# Mutating a nanobody against a Paracoccus SH3b domain-containing protein

The starting design is a 113-residue nanobody that sits across strands and neighboring loops of its target, an SH3b domain-containing protein from Paracoccus. All structures and binding outcomes here are predicted, not measured.

Target: MRLPVLTFGLSMLLAAPAMAAPDPALPTLFDVSGVAADDRLNIRERPAAKAPVIGMLAPDARGVEVVARQNGWALVNTAERAGWVNARYLKPRPGIWADGALPPTLSCAGTEPFWSLRQVGDQLVYETPSSSRAMRRQTVLGEAAAQRPVRTVVAADGKGRMTAVIQPAQCSDGMSDRIYGLTAVLLFEQGEQASRMMTGCCRIAP

Starting nanobody: DVQLQASGGGSVQAGGSLRLSCVASQNITEFWYTGWYRQVPGSQRERVALIAGKKADYAGSVEGRFTISRDNAKNSIYLQMNNLKPEDSAVYYCRAFGFGSYWGQGTQVTVSS

In silico complex, binder last:
């Protein structure tokens, strides 16, 4: 009286390793992940484990803007200077560069002259030391065939139209040691007056 | 909403000194720039001094006489004004600049000859 032993042949079907998601296009927002609650994520002067620490991120930090990457290191801003974090401790936040939209927290500024541009509902608010101009957002365009953080936004009021082109590039404000990940070019058109152009940087960190 | 509270204005004779203070409701290192503007009646506001990180930028008319500083622990920005002249008389406004443009209430500085 012998029961048949079913020997399953050991086919080691190694599950294909889950493909890592492609690195997102930069700049975008990340959350700190995989850091113990009683620890910190160091921000370093250079993209190396032995480089001097110049800042820290809390283990639960959210909405960290990464402006560049290098060999597993992410460039971020801290206390008005740029520094590097180990990218293994950053998880990308999805949906930041939604098709046909700006990141909700995107703002831009320049220094010659001083100006800012921020989003308030369906408006873009352009401000200088002496004026404020709210323009209704009419159009937000991405590239026709590419998934990059490039946007053209058109806004207008009763006085005219502004077109802003926002694109990835390292950008300095000339005042701090921060490195922004976006440039802006603003074109103002007001009837038959000569058009004006402004330049500056943008960020998306809240 | 960001709130800025300016103080330290007053009357002083030419050659005197004043120190302006501005307290922000949030961390001042989260702005692109912080600093001071001034306005004489009938004129536009003009930049006096801005600070970002360790860098300060001054209007030529005040360079060498005014010093901007900040205290991050107190969320405060200061303007030390030395060797004051009658032409420095104005309403002084603190500003925080970044995700928008935020202004404090003005503080009057009056310099008599």
């Amino acid at each position: 009286m012998r029961l048949p032993v079913l020997t399953f042949g050991l086919s080691m079907l190694l599950a294909a390793p889950a493909m890592a998601a492609p690195d997102p296009a930069l700049p975008t927002l990340f959350d700190v992940s995989g850091v113990a609650a009683d620890d910190r994520l160091n921000i370093r002067e250079r993209p190396a484990a032995k480089a001097p620490v110049i800042g820290m991120l809390a283990p639960d930090a959210r909405g960290v803007e990464v402006v560049a990457r290098q060999n597993g290191w992410a460039l971020v801003n801290t206390a008005e200077r740029a520094g590097w974090v180990n990218a293994r401790y950053l998880k990308p936040r999805p949906g930041i560069w939604a098709d046909g939209a700006l990141p909700p927290t995107l703002s831009c500024a320049g220094t010659e002259p001083f100006w800012s541009l921020r989003q308030v509902g369906d408006q873009l608010v352009y401000e200088t030391p002496s004026s404020s101009r709210a323009m209704r957002r009419q159009t937000v365009l991405g590239e026709a065939a590419a998934q990059r953080p490039v946007r053209t936004v058109v806004a207008a009021d009763g006085k005219g139209r502004m077109t802003a082109v926002i694109q990835p590039a390292q950008c300095s404000d000339g005042m701090s040691d921060r490195i922004y990940g976006l440039t802006a070019v603003l074109l103002f058109e007001q009837g038959e007056q000569a058009s004006r152009m402004m330049t500056g940087c943008c960020r998306i960190a809240p | 909403d960001v709130q800025l509270q300016a103080s330290g204005g007053g009357s002083v004779q030419a050659g005197g000194s004043l120190r302006l203070s501005c307290v922000a409701s949030q961390n001042i290192t989260e702005f692109w720039y912080t600093g001071w503007y001034r306005q004489v009646p009938g004129s536009q506001r003009e930049r006096v001094a801005l600070i970002a990180g360790k860098k300060a930028d001054y209007a030529g008319s005040v360079e060498g006489r005014f010093t901007i500083s900040r205290d991050n622990a107190k969320n405060s920005i200061y303007l030390q004004m030395n060797n004051l002249k009658p032409e420095d008389s104005a309403v002084y406004y603190c500003r925080a600049f970044g995700f928008g443009s935020y202004w404090g209430q003005g503080t009057q500085v009056t310099v008599s000859s």

Numbering runs sequentially along each chain. In the nanobody's first binding loop, CDR1, W32 lies against target C108, A109, Y180 and C201 through R203, while Y33 meets target F114. CDR2 reaches target E80, F114 and M175. In CDR3, F97 rests on target S116, and F99 on target S107, R203 and P206.

Each mutant is built on the best design so far, called the template, and its mutations are kept only if predicted binding improves.

## Y33R

Y33 rests on target F114. The Y33R mutant should bind less avidly than the template. Arginine keeps that contact and adds target M175 as the nanobody shifts, but an aromatic ring probably suits these nonpolar neighbors better than a charge.

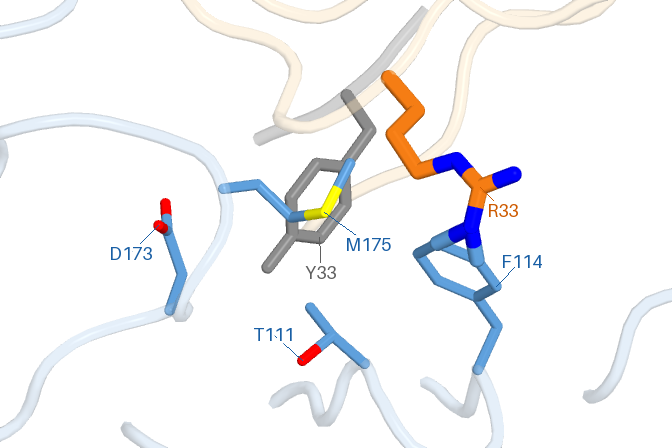
Y33R beside target T111, F114, D173 and M175, with the old side chain gray, the new one orange and target residues blue. Throughout, dashed lines are the polar contacts of just the one model drawn; a bond that most other predictions lack is treated as absent in the text.

## L50R and F99Y

L50 touches target F114, and F99 touches target S107, R203 and P206. The pair is predicted to be unfavorable. R50 stays on target F114, while Y99 lies against target T105 and P206. Either the added charge or the displaced ring could be responsible.

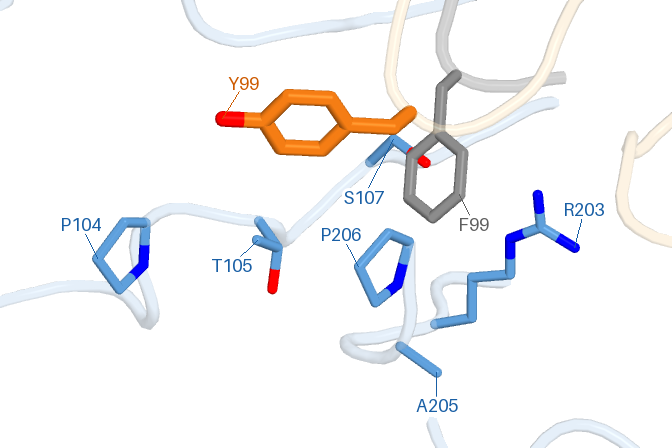
F99Y near target T105, S107, R203 and P206.

## F97D

F97 leans on target S116. According to the structural model, F97D leaves binding essentially unaffected. Aspartate hydrogen-bonds to that serine but approaches the negative charge of target E127, so gain and cost may cancel.

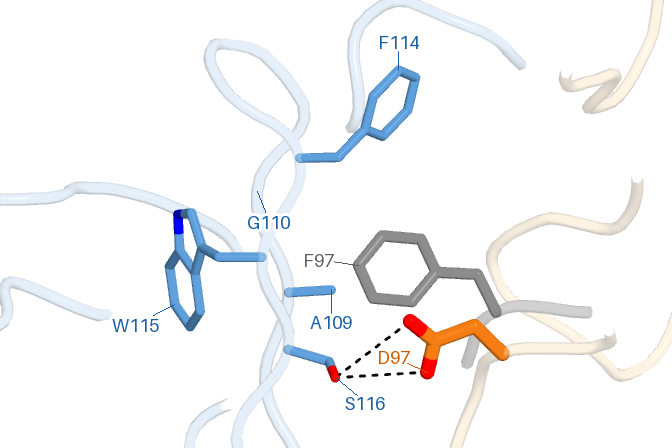
F97D beside target F114, W115 and S116.

## Y33F and K55S

Y33 contacts target F114, and K55 contacts target M175. This mutant should bind more avidly, and it becomes the template. F33 touches target F114 and P129, while S55 has no lasting contact.

The nanobody resettles, with W32 leaving target C108 and reaching target G110, T111 and D173. F97 and F99 now lie broadly across the target's strands. This packing may explain the gain, though neither mutation can be credited alone.

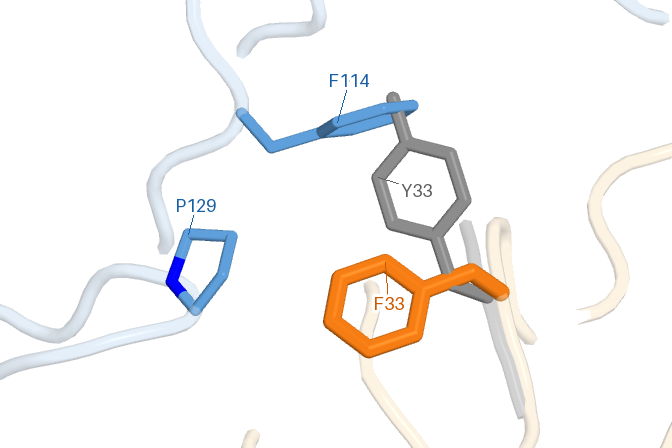
Y33F beside target F114 and P129, with the old binder overlaid on the new pose.

## R95F and F99D

R95 hydrogen-bonds to the backbone of target T128 and P129, while F99 covers target S107 through A109, Y180 and C201 through R203. The predicted effect is unfavorable. In a shifted pose, F95 has no steady partner and D99 only grazes target R118 and R203. Lost aromatic packing is a likely contributor.

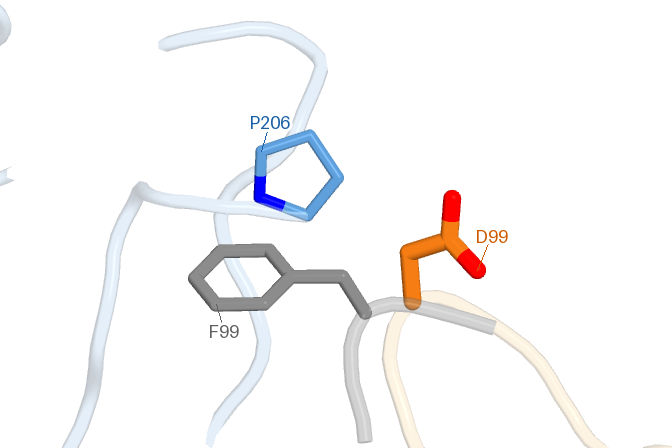
F99D near target P206, with the old binder overlaid.

## T29N and R95I

T29 touches target E80 and makes a backbone hydrogen bond to target R178; R95 bonds to target T128 and P129. In the model, the pair leaves binding about the same. N29 preserves threonine's contacts, whereas I95 merely brushes target P129. Arginine's bonds may be dispensable, or new contacts elsewhere may compensate.

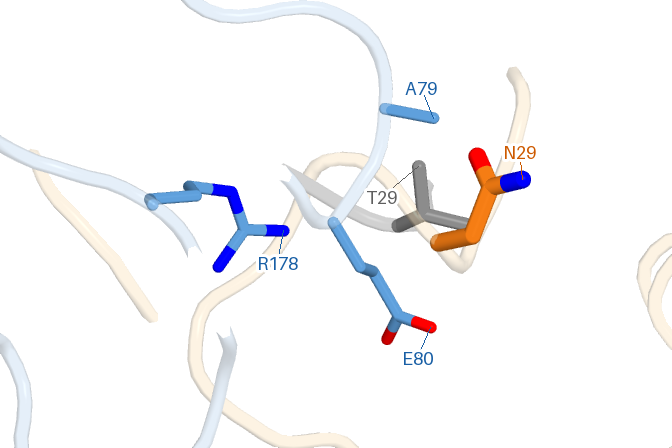
T29N beside target A79, E80 and R178.

## F97W

F97 now spans target F114 through S116, E127 and T128. The F97W mutant should bind about as well as the template. The nanobody moves, and tryptophan settles on target E127 and P129, apparently accommodated without benefit.

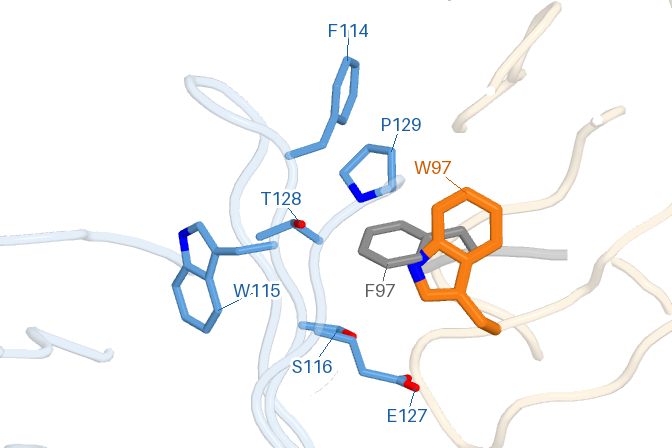
F97W among target F114, W115, S116, E127 and P129.

## G100R

G100 lightly touches target S116 and R118. The prediction for G100R is unfavorable. Arginine only skims target R118, and binder F99 loses its backbone hydrogen bond to target S107. Charge repulsion or reduced loop flexibility could be the cause.

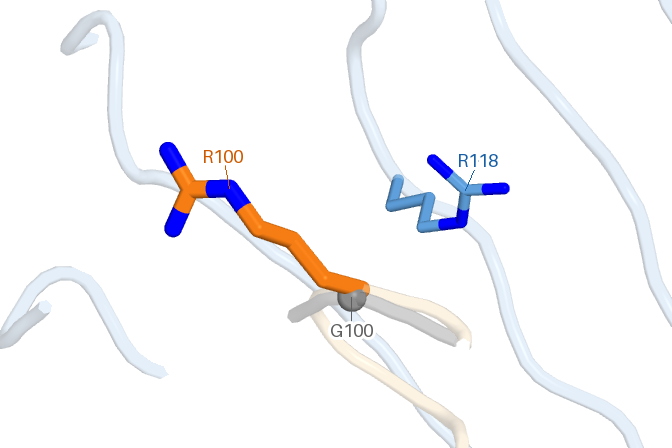
G100R near target R118, with the old binder overlaid.

## G98E

G98 grazes target A109, W115 and S116. According to the model, G98E greatly decreases binding. Glutamate forms a salt bridge with target R203, but the pose changes and binder W32 leaves target G110, T111 and D173. Making room for a long, charged side chain seems to cost more than the bridge returns.

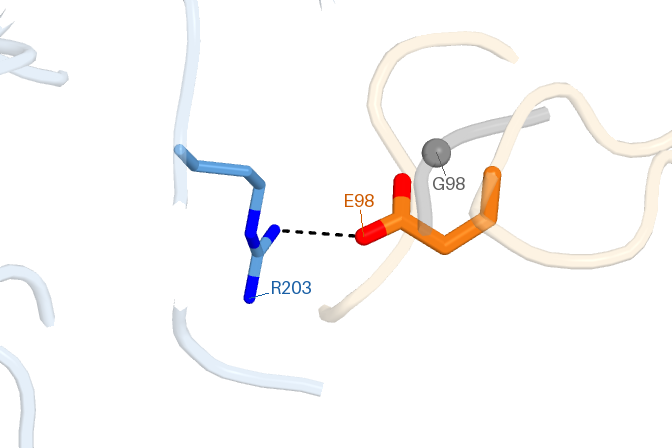
G98E beside target R203, with the old binder overlaid.

## F97K

F97 lies over the patch around target F114, W115 and E127. The F97K mutant should bind far less avidly than the template. No reliable pose emerges, so contacts cannot explain the loss.

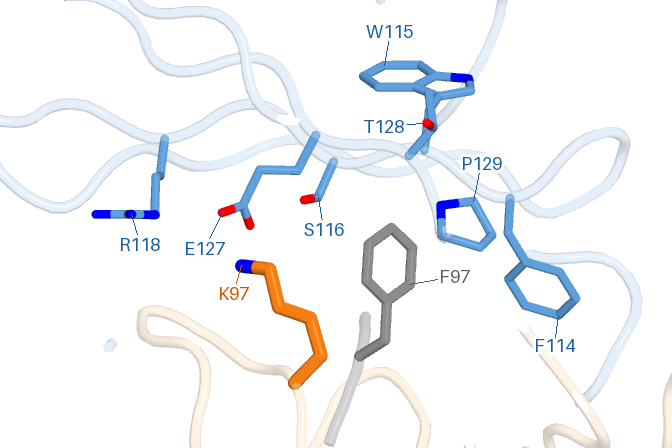
F97K with target F114, W115, R118 and E127.

## E30S and A52K

E30 has only glancing contact with target R178 and R203, as does A52 with target M175. The computed effect is unfavorable. S30 brushes target R178, and K52 reaches target F114. Lysine may suit that nonpolar spot poorly, or removing glutamate may weaken attraction to the target's arginines.

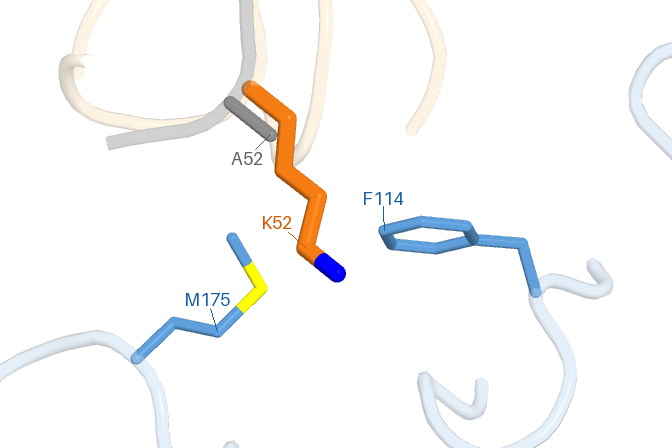
A52K beside target F114 and M175.

## S101R

S101 skims target R118 and E127. In the model, S101R decreases binding. The nanobody shifts, and the new arginine grazes only target R118, whose like charge may repel it.

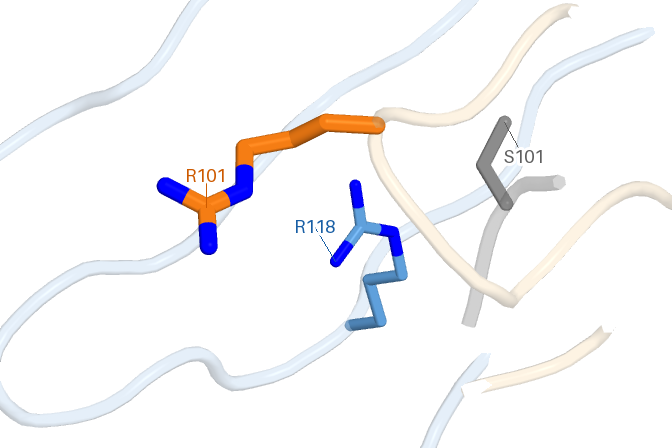
S101R near target R118, with the old binder overlaid.

## F99Y and S101G

F99 occupies the patch around target C108, Y180 and C202, while S101 borders target R118 and E127. This mutant should bind less avidly than the template. The pose changes, G101 brushes target R118, and Y99 again lands on target T105 and P206. Its hydroxyl may fit the original patch poorly, although tyrosine is not tested alone.

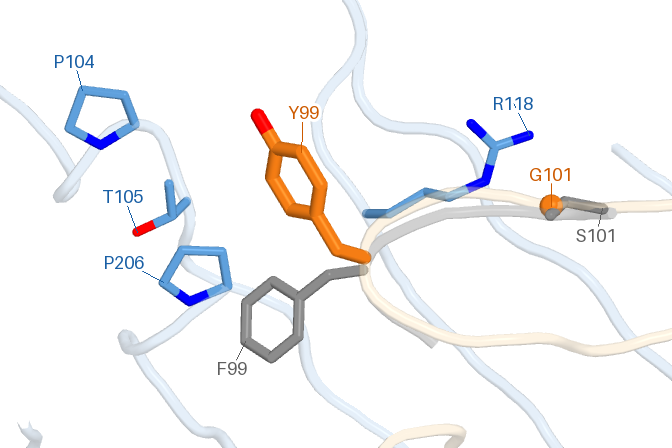
F99Y and S101G near target T105, R118 and P206, with the old binder overlaid.

## F99L and G100R

F99 covers that same patch, and G100 grazes target S116 and R118. Together the mutations are predicted to be unfavorable. The nanobody moves, leaving both new side chains with only faint contacts, including target R118. Since G100R is unfavorable alone, leucine's share is uncertain.

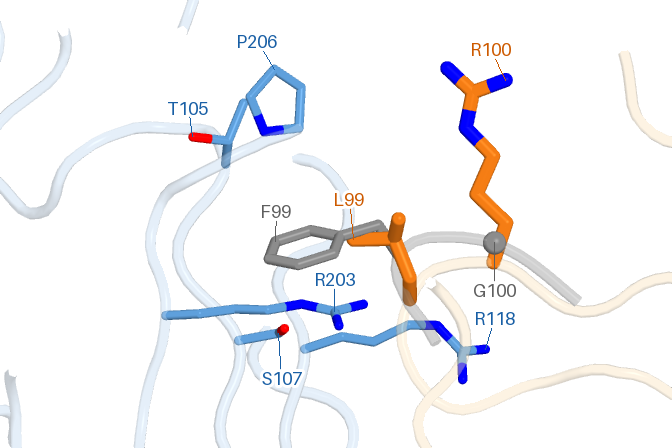
F99L and G100R near target S107, R118 and R203, with the old binder overlaid.

## K54D and G98S

K54 has no steady target contact, and G98 brushes target A109, W115 and S116. According to the model, the pair increases binding, making this mutant the new template. D54 remains free of the target, and S98 keeps glycine's light contacts. Binder E30 gains target A79, but binder T29 and F99 lose backbone hydrogen bonds, so the contacts offer no clear explanation.

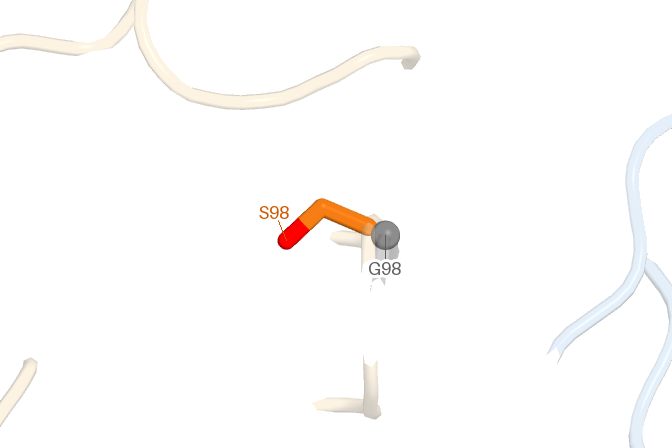
G98S, with no target residue near enough to be drawn.

## S101D

In this template, S101 hydrogen-bonds to target E127. The S101D mutant should bind far less avidly. Aspartate sits against that glutamate, probably turning a hydrogen bond into repulsion. Binder Y37 also loses its bond to the backbone of target P129.

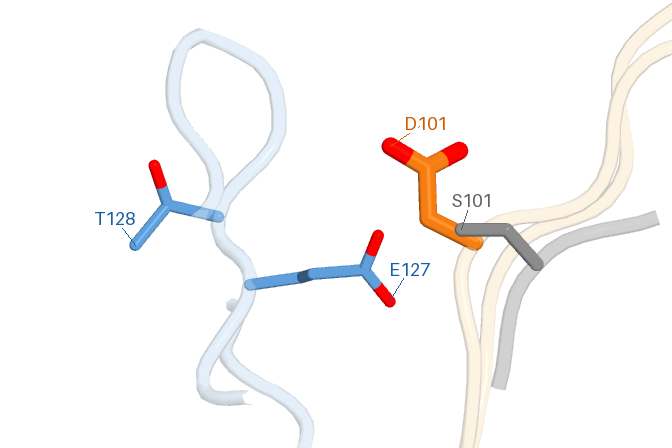
S101D beside target E127 and T128.

## W32F

W32 contacts target A109, G110, T111, F114, D173 and M175. W32F is predicted to be strongly favorable and joins the template. Phenylalanine keeps all these partners except G110 and adds none. The smaller ring may fit more comfortably, though the contacts alone do not explain so large a gain.

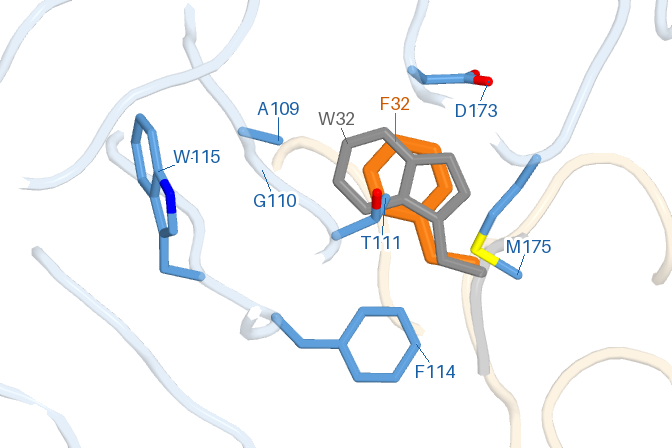
W32F among target A109, T111, F114, D173 and M175.

## T29S and F99G

T29 hydrogen-bonds to target E80, and F99 covers target S107 through A109, Y180, C202 and R203. In the model, the pair sharply decreases binding. S29 touches target A79, E80 and R178, while G99 makes only a backbone hydrogen bond to target S107. As the nanobody shifts, its F32 leaves target T111 and F114. Losing the ring is the likelier cause, though the mutations are not separated.

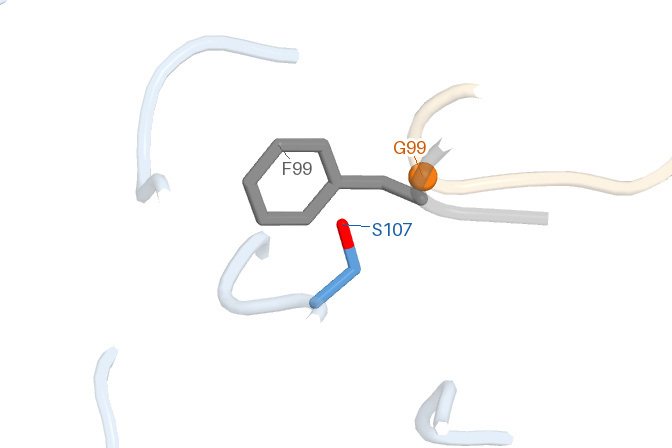
F99G near target S107, with the old binder overlaid.

## W32F, Y33F, K54D, K55S and G98S together

The best design carries these five mutations. Its interface is modelled with confidence, and it is predicted to bind far better than the starting nanobody.

Final nanobody: DVQLQASGGGSVQAGGSLRLSCVASQNITEFFFTGWYRQVPGSQRERVALIAGDSADYAGSVEGRFTISRDNAKNSIYLQMNNLKPEDSAVYYCRAFSFGSYWGQGTQVTVSS

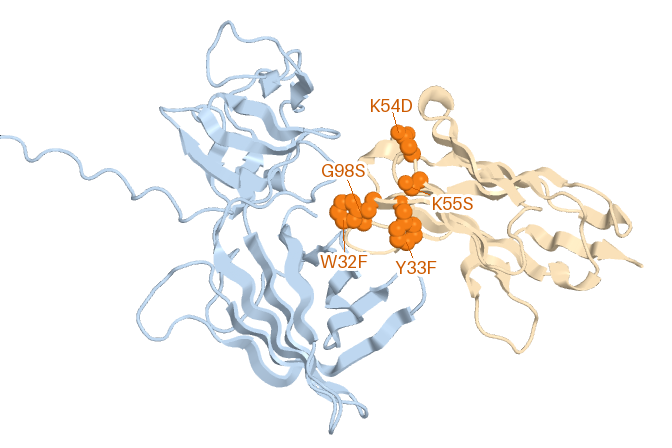
The final complex, with the target pale blue, the binder pale orange and side chains that differ from the start as orange spheres.

The predictions favor an interface carried by aromatic rings. Binder F32 lies between target A109, F114 and M175, where phenylalanine is clearly preferred to tryptophan. F33 bridges target F114 and P129, and F99 covers the patch around target C108 and Y180. Every mutant replacing F99 fares worse, although each carries a second mutation. F97 lies across target F114 through S116, and its position tolerates tryptophan and, in the starting design, aspartate.

Around these rings, the predictions favor small, neutral side chains: serine or glycine at binder position 98, glycine at 100, and serine at 101 to hydrogen-bond with target E127. They argue against arginine at 33, lysine at 97, glutamate at 98, arginine at 100 or 101 near target R118, and aspartate at 101 against target E127.